# Shaping a minibinder against a DUF4468 strand edge

One glutamate on this target, a DUF4468 domain-containing protein from Bacteroidota, meets a helix, a strand and a loop of the same 69-residue minibinder.

Target sequence: MKTIVIIFTFMMAGILNIKAQTEEESVKKIREMYSQVNSNLSNYELTVREIMGESTEGSIFEGFVSDDYLVLLRCKFYGEMGNIVEEYYFDKGTLFFVFVSNTQYSAPIYDENTQALPAVENRYYFTAEGMIRWVNSEKIKVDNTSDEFKQKAAEIYTELERLRNLYYSEPTDNPVEEGE

Starting binder: MTEEEIEAARRYIEALAERGVPERTLEKMRRQLEEAAASRTFRRKPHIHLAILLAAVRHGGRVKVIVEN

Predicted structure:
């Protein structure tokens, strides 16, 4: 009886250690891909697009493209009391990293003395199978078995689809005409 | 904003004019750029069209700009 329990405990500990090493290997690859994207931003084709109706002080979506693949979608949302920047990173169409920065102002943006407060940052790591890590604004890993983690992963996929649709939508006041 | 960036932004606005960007948008860009160049307090007001312009100017590669209205 005790020998069986001891063997099972070692096997469960070994499985958890292998799983942790595999997650760390994936996160290391994601960090390398993230670094490569950000070191090569000037080499991508950039589209800078004004997006209406998302925030009170305006919104800017930036699409970085390499070889016809969107590599980075950066969405900036400006408000009276702060701004949000959402970055979505892709490897040949597959999401691998999301960065969200929320900056609050000490006073409304129209106040001449307003200052940006320290940003509240969240980092989300993905493989083709889904989200594997969330590091919150306190730099703490959110339990990846929790309902909160699963709900956040679903919310990110839903928001990304919405933002991609906005980014690729037809401009309201800019009809396509050639040679006039 | 550096003096070099200001000059690059002025040139980019003229390039956008040659590409048929609406004059109302160019006027907003010119106004916001010159206000930012002349004033230490330009950060007090959101300058969405200036932010678009600076993103384009600071990019070292091929860029497209899409504006509404």
């Amino acid at each position: 009886m005790k020998t069986i329990v001891i063997i099972f405990t070692f096997m469960m500990a070994g499985i958890l250690n292998i799983k942790a090493q595999t997650e760390e290997e994936s996160v290391k690859k994601i960090r390398e891909m993230y670094s490569q994207v950000n070191s090569n931003l000037s080499n991508y084709e950039l589209t800078v697009r004004e997006i209406m109706g998302e925030s009170t002080e305006g919104s800017i979506f930036e699409g970085f493209v390499s070889d016809d693949y969107l590599v980075l979608l950066r969405c900036k949302f400006y408000g009276e009391m702060g701004n949000i920047v959402e970055e979505y990173y892709f490897d040949k169409g597959t999401l691998f990293f999301v960065f969200v920065s929320n900056t609050q102002y000490s006073a409304p943006i129209y106040d001449e003395n307003t200052q940006a407060l320290p940003a509240v940052e969240n980092r989300y790591y993905f493989t083709a199978e889904g989200m594997i890590r969330w590091v919150n604004s306190e730099k703490i890993k959110v339990d990846n078995t929790s309902d909160e983690f699963k709900q956040k992963a679903a919310e990110i996929y839903t928001e990304l689809e919405r933002l991609r649709n906005l980014y690729y939508s037809e401009p309201t006041d800019n009809p396509v005409e050639e040679g006039e | 904003m550096t003096e070099e960036e200001i000059e690059a932004a002025r040139r980019y606005i003229e390039a956008l004019a040659e590409r048929g960007v609406p004059e109302r948008t160019l006027e907003k860009m010119r106004r916001q750029l010159e206000e930012a160049a002349a004033s230490r307090t330009f950060r007090r007001k959101p300058h969405i069209h200036l932010a678009i312009l600076l993103a384009a100017v600071r990019h070292g590669g091929r860029v497209k700009v899409i504006v509404e209205n």

All structures and outcomes here are computed predictions, not measurements.

That glutamate is target E50. Binder R62, K64 and I66 pair their backbones with target L46, V48 and E50. Alongside, the binder's third helix hydrogen-bonds to target E50 through H49 and lays I48 and I52 against target I60. Each trial mutates the working design, the best binder so far.

## The paired strand and its flanks

Trial 1 changes G to S at position 61, R to W at 62 and K to I at 64. With these mutations, predicted binding weakens sharply, and they are dropped. Originally, binder G61 bonds to the backbone of target S42, R62 forms a salt bridge with target E45, and K64 rests on target T47. The variant cannot be placed reliably, and no single mutation can be blamed.

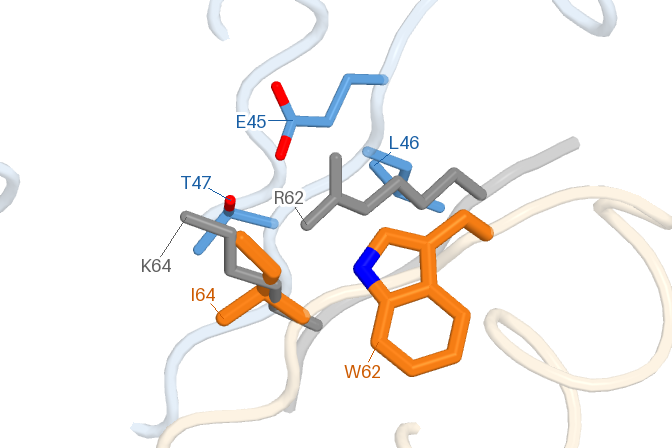
R to W at 62 and K to I at 64, with old side chains gray, new ones orange, and target E45, L46 and T47 blue. In every panel, a dashed line is a polar contact in that particular model; a bond that most other predictions lack is treated as absent in the text.

Trial 2 changes E to P at position 68. The modelled interaction strengthens, and this becomes the working design. Proline gives up a salt bridge to target R49 and hydrogen bonds to target E50 and T172, but still lies against target E50 and M52. Its ring may stiffen the loop leaving the strand, and removing an acid beside target E50 may ease repulsion.

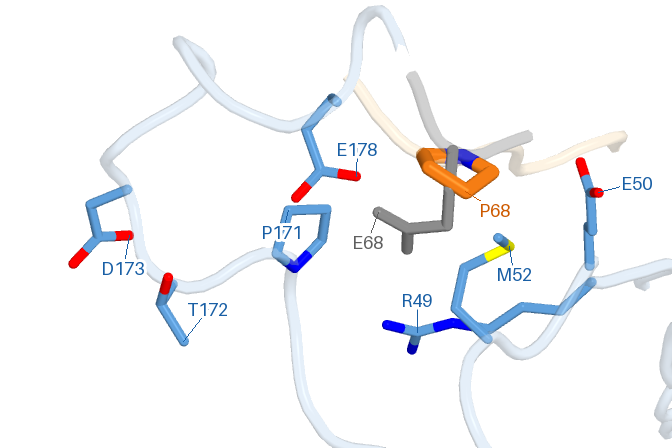
E to P at 68, with target R49, E50, M52, P171 and T172.

Trial 3 changes A to S at position 55, K to R at 64 and I to V at 66. Predicted binding is better than the working design's, so all three carry forward. Where alanine only grazed the target, serine touches target V48 and hydrogen-bonds to target E62. Arginine keeps the strand pairing and reaches target V176 and E177, while valine keeps its pairing but leaves target T47. The new hydroxyl plausibly helps, though its share is not isolated.

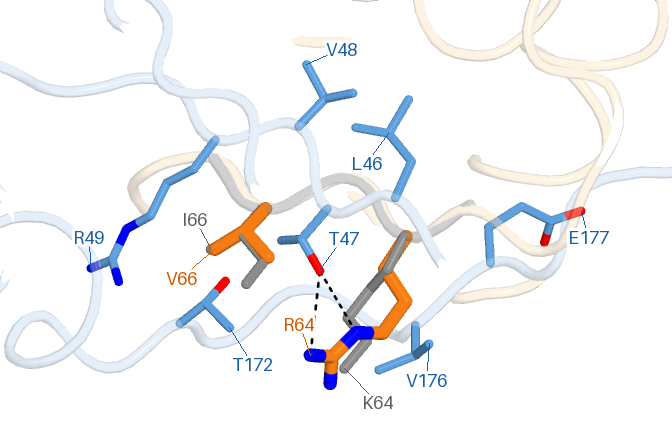
K to R at 64 and I to V at 66, with target L46 through R49, V176 and E177.

Trial 4 changes N to D at position 69. Per the model, this probably leaves recognition intact, and asparagine stays. A glancing contact with target D173 becomes a meeting of like charges, which a mobile chain end may tolerate.

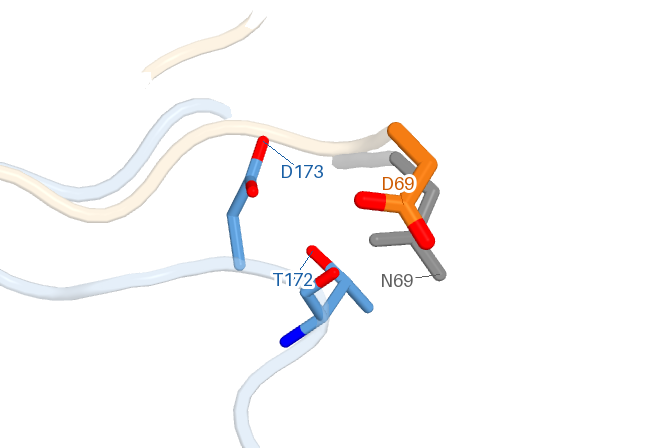
N to D at 69, with target T172 and D173.

## The first helix and the central loop

Trial 5 changes A to V at position 8. Computed binding moves steeply downward, so alanine stays. Neither residue keeps contact with the target, yet binder P46 leaves target E57 and binder R44 loses a hydrogen bond to target E112. Branched valine suits helices less well and may disturb the binder's own packing.

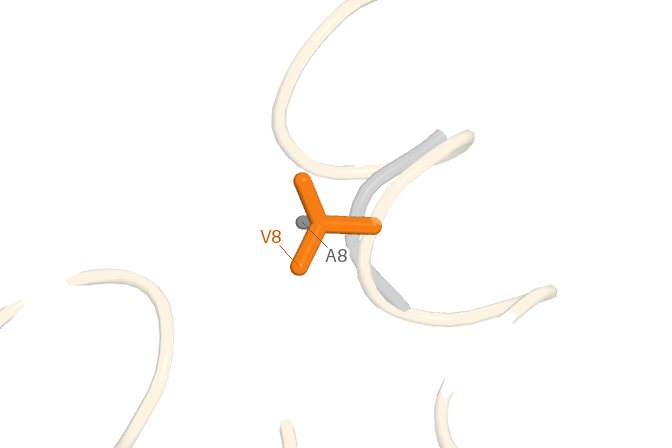
A to V at 8, with the old binder laid onto the new pose and no target residue near enough to draw.

Trial 6 changes Y to L at position 12. With leucine, predicted binding holds steady, and the working design stands. Contact passes from target E177 to E178, suggesting that the target's acidic tail has no special need for an aromatic ring.

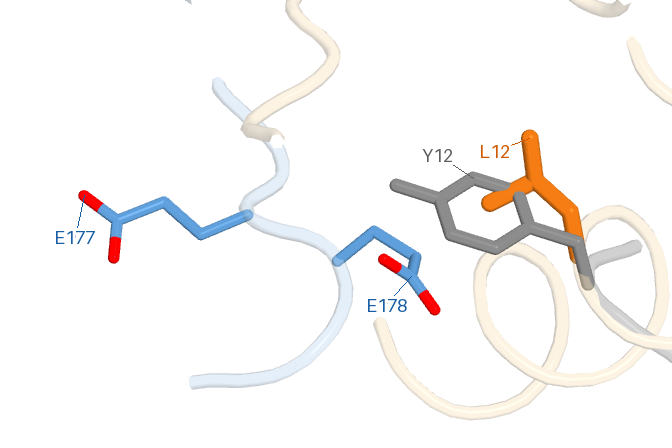
Y to L at 12, with target E177 and E178.

Trial 7 changes R to L at position 43. The modelled interaction is preserved, and the mutation is not kept. Neither side chain engages the target consistently, which may be why the charge is dispensable.

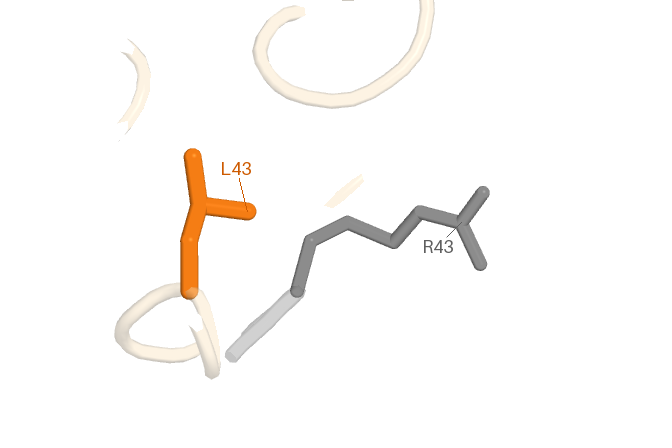
R to L at 43, with no target residue in drawing range.

## Around the middle of the strand

Trial 8 changes R to Y at position 44, R to V at 62 and R to N at 64. Expected binding is on par with the working design, which is retained. The pose shifts, and position 44 moves from target residues 109–112 to 114–116. Valine loses salt bridges to target E45 and E178, while asparagine gains hydrogen bonds to target E45 and T47. These exchanges may balance, with backbone pairing to target L46 and V48 still in place.

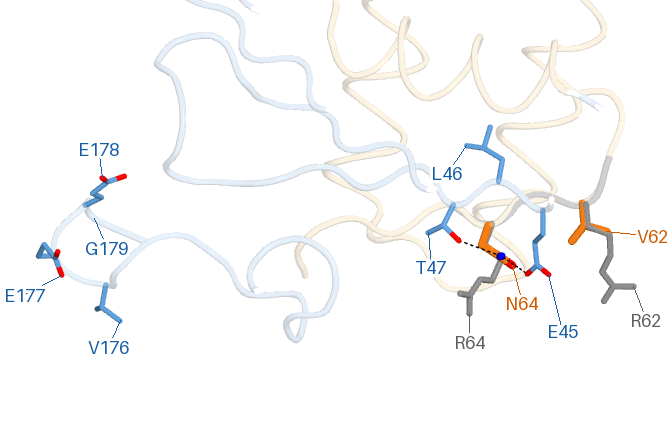
R to V at 62 and R to N at 64, with target E45 through T47 and V176 through G179.

Trial 9 changes E to R at position 34 and V to T at 63. Per the model, the pair probably enhances recognition, and both join the working design. Position 34 has no lasting target contact either way. Threonine, branched like valine and well suited to strands, stays on target L46 but lacks valine's contacts with target E178 and G179. The contacts do not explain the gain.

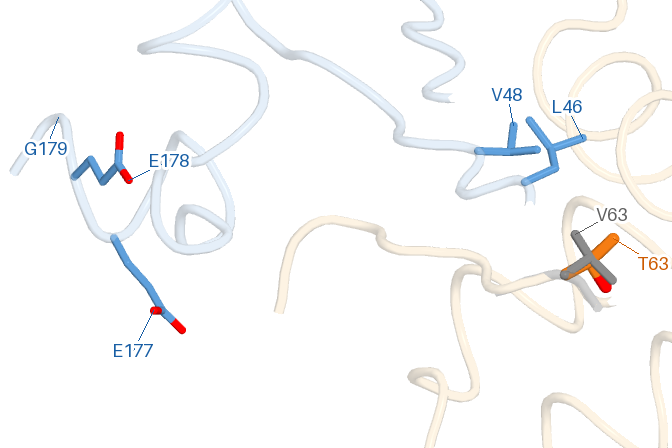
V to T at 63, with target L46, V48 and E177 through G179.

Trial 10 changes R to Q at position 64. Computed binding falls a long way, so arginine stays. In the working design, this arginine now forms a salt bridge with target E45. Glutamine loses both that bridge and the backbone bond to target V48, and the binder shifts. Charge alone seems an incomplete explanation, since neutral asparagine, with its companion mutations, is tolerated in trial 8 while keeping bonds to both residues.

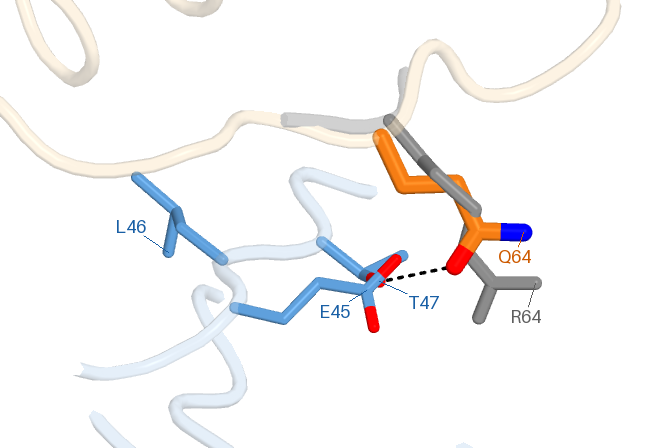
R to Q at 64, with target E45, L46 and T47.

## The third helix and its surroundings

Trial 11 changes R to S at position 44. With serine, predicted binding is about the same, and the working design is unchanged. A faint contact with target I109 and Y110 gives way to one with target T114. As with tyrosine earlier, this loop position appears permissive.

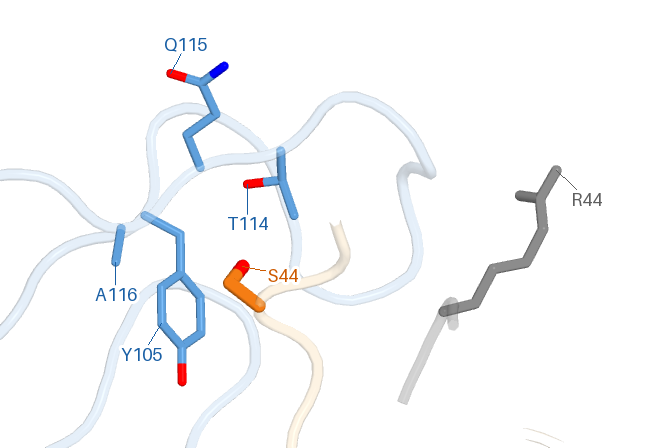
R to S at 44, with the old binder laid onto the new pose, beside target Y105 and T114 through A116.

Trial 12 changes A to V at position 8, Y to F at 12 and R to E at 58. The modelled interaction is greatly weakened, and the set is discarded. None of the original residues holds the target, and the variant has no dependable pose to inspect. The valine is a suspect because it fares badly alone.

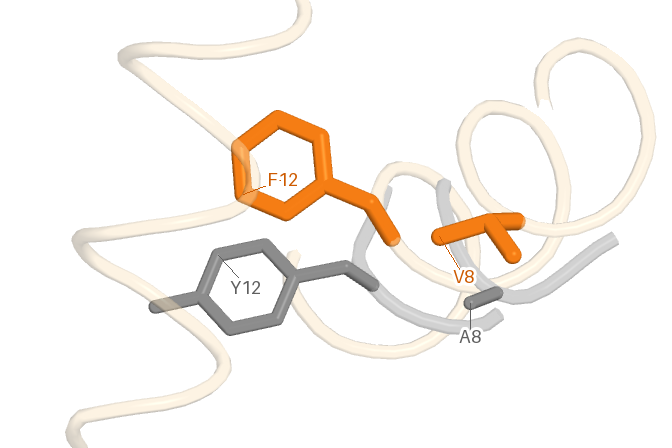
A to V at 8 and Y to F at 12, with the variant laid onto the earlier pose and no target residue near enough to draw.

Trial 13 changes S to E at position 55. Predicted binding is far worse than the working design's, so serine stays. Its contact with target V48 and hydrogen bond to target E62 both vanish as the binder moves. Glutamate is probably too long for this spot and repelled by target E62.

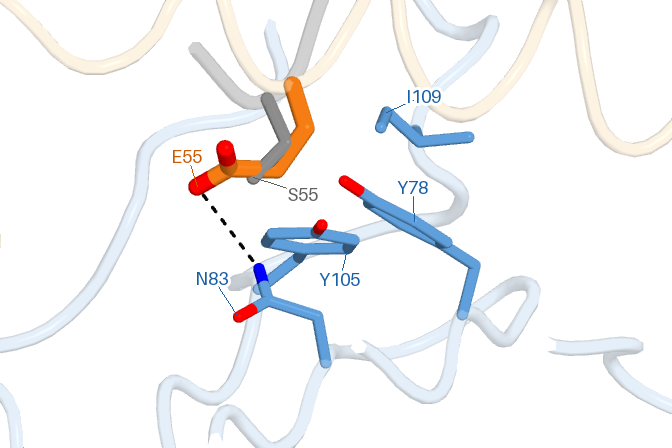
S to E at 55, with the old binder laid onto the new pose, showing target Y78, N83, Y105 and I109.

## The outer helices and the chain end

Trial 14 changes R to S at position 24, R to E at 58 and N to D at 69. Per the model, this probably impairs recognition severely, and none is kept. Neither arginine has a stable target contact, the asparagine only skims target residues 171–174, and no reliable new pose emerges. Each mutation makes the binder more negative, which may suit this acidic site poorly.

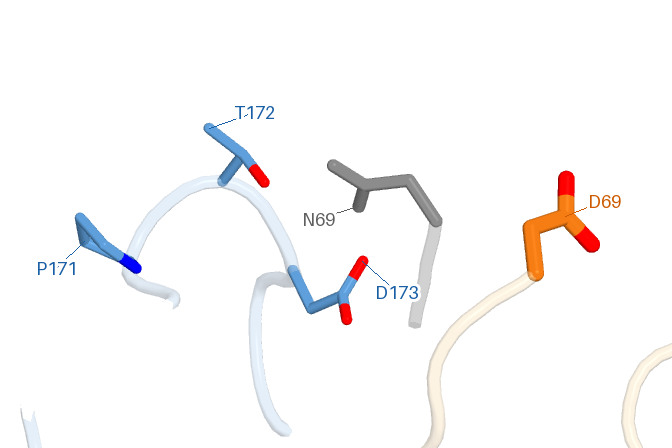
N to D at 69, with target P171, T172 and D173.

Trial 15 changes Q to R at position 32 and T to E at 41. Computed binding moves downward, and both are dropped. Neither position settles against the target, before or after. Binder P46 trades target E57 for Y78, and binder S55 leaves target V48, suggesting an indirect effect.

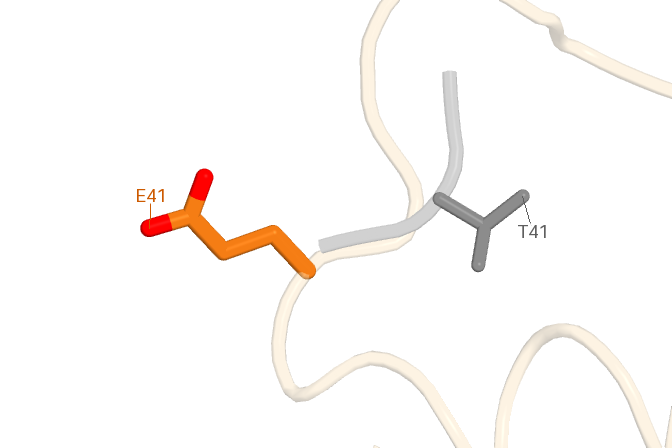
T to E at 41, with the old binder laid onto the new pose and no target residue in drawing range.

Trial 16 changes A to I at position 9 and N to D at 69. With this pair, predicted binding weakens greatly, and the working design stands. Position 9 stays off the interface and 69 remains marginal, but binder H49 loses its hold on target E50 while binder I48 moves from target S59 toward E50. Since the aspartate alone is neutral in an earlier design, the bulky isoleucine is the likelier cause, perhaps by displacing the helices.

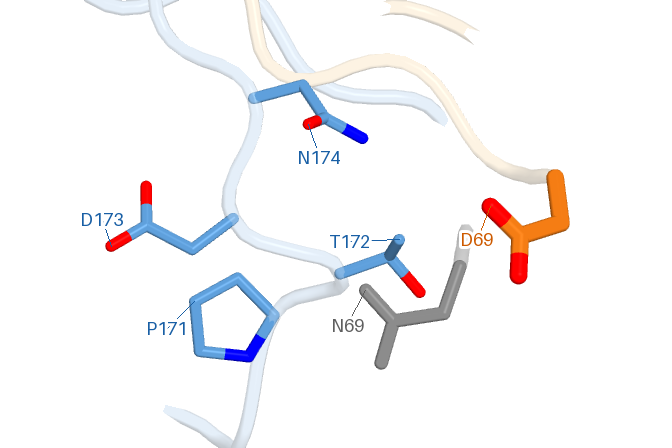
N to D at 69, with target P171 through N174.

## The whole interface

The best design comes from trial 9 and is predicted to bind far better than the start. It carries E to R at 34, A to S at 55, V to T at 63, K to R at 64, I to V at 66 and E to P at 68.

Final binder: MTEEEIEAARRYIEALAERGVPERTLEKMRRQLREAAASRTFRRKPHIHLAILLSAVRHGGRTRVVVPN

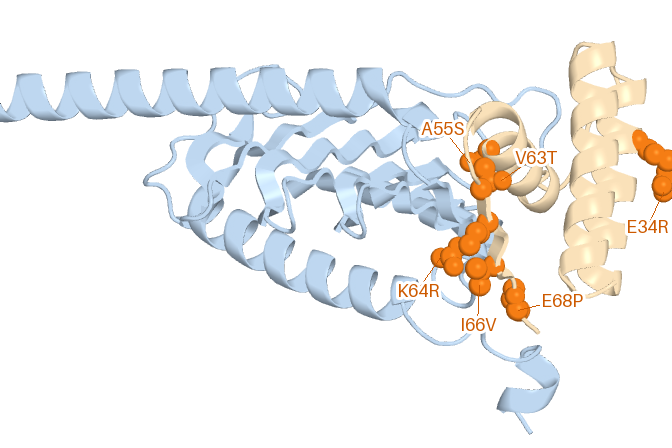
The final complex, with the target pale blue, the binder pale orange and side chains that differ from the start as orange spheres.

The predictions favor a binder whose positions 62, 64 and 66 pair with the backbone of target L46, V48 and E50, followed by proline at 68 against target E50 and M52. Position 64 does well with a side chain that preserves this pairing and can reach target E45, as arginine does. On the third helix, the favored design has a small residue at 55, with serine bonding to target E62. It also retains contacts that no trial mutates directly: hydrophobic I48 and I52 on target I60, H49 bonded to target E50, and H59 against target L46 and F64.

Binder positions 12, 43, 44 and 69 tolerate the single mutations tried. The predictions disfavor glutamate at 55, glutamine at 64 and valine at 8. Less certainly, they also argue against extra bulk at 9 and against combinations that make the binder more negative, such as those with glutamate at 58.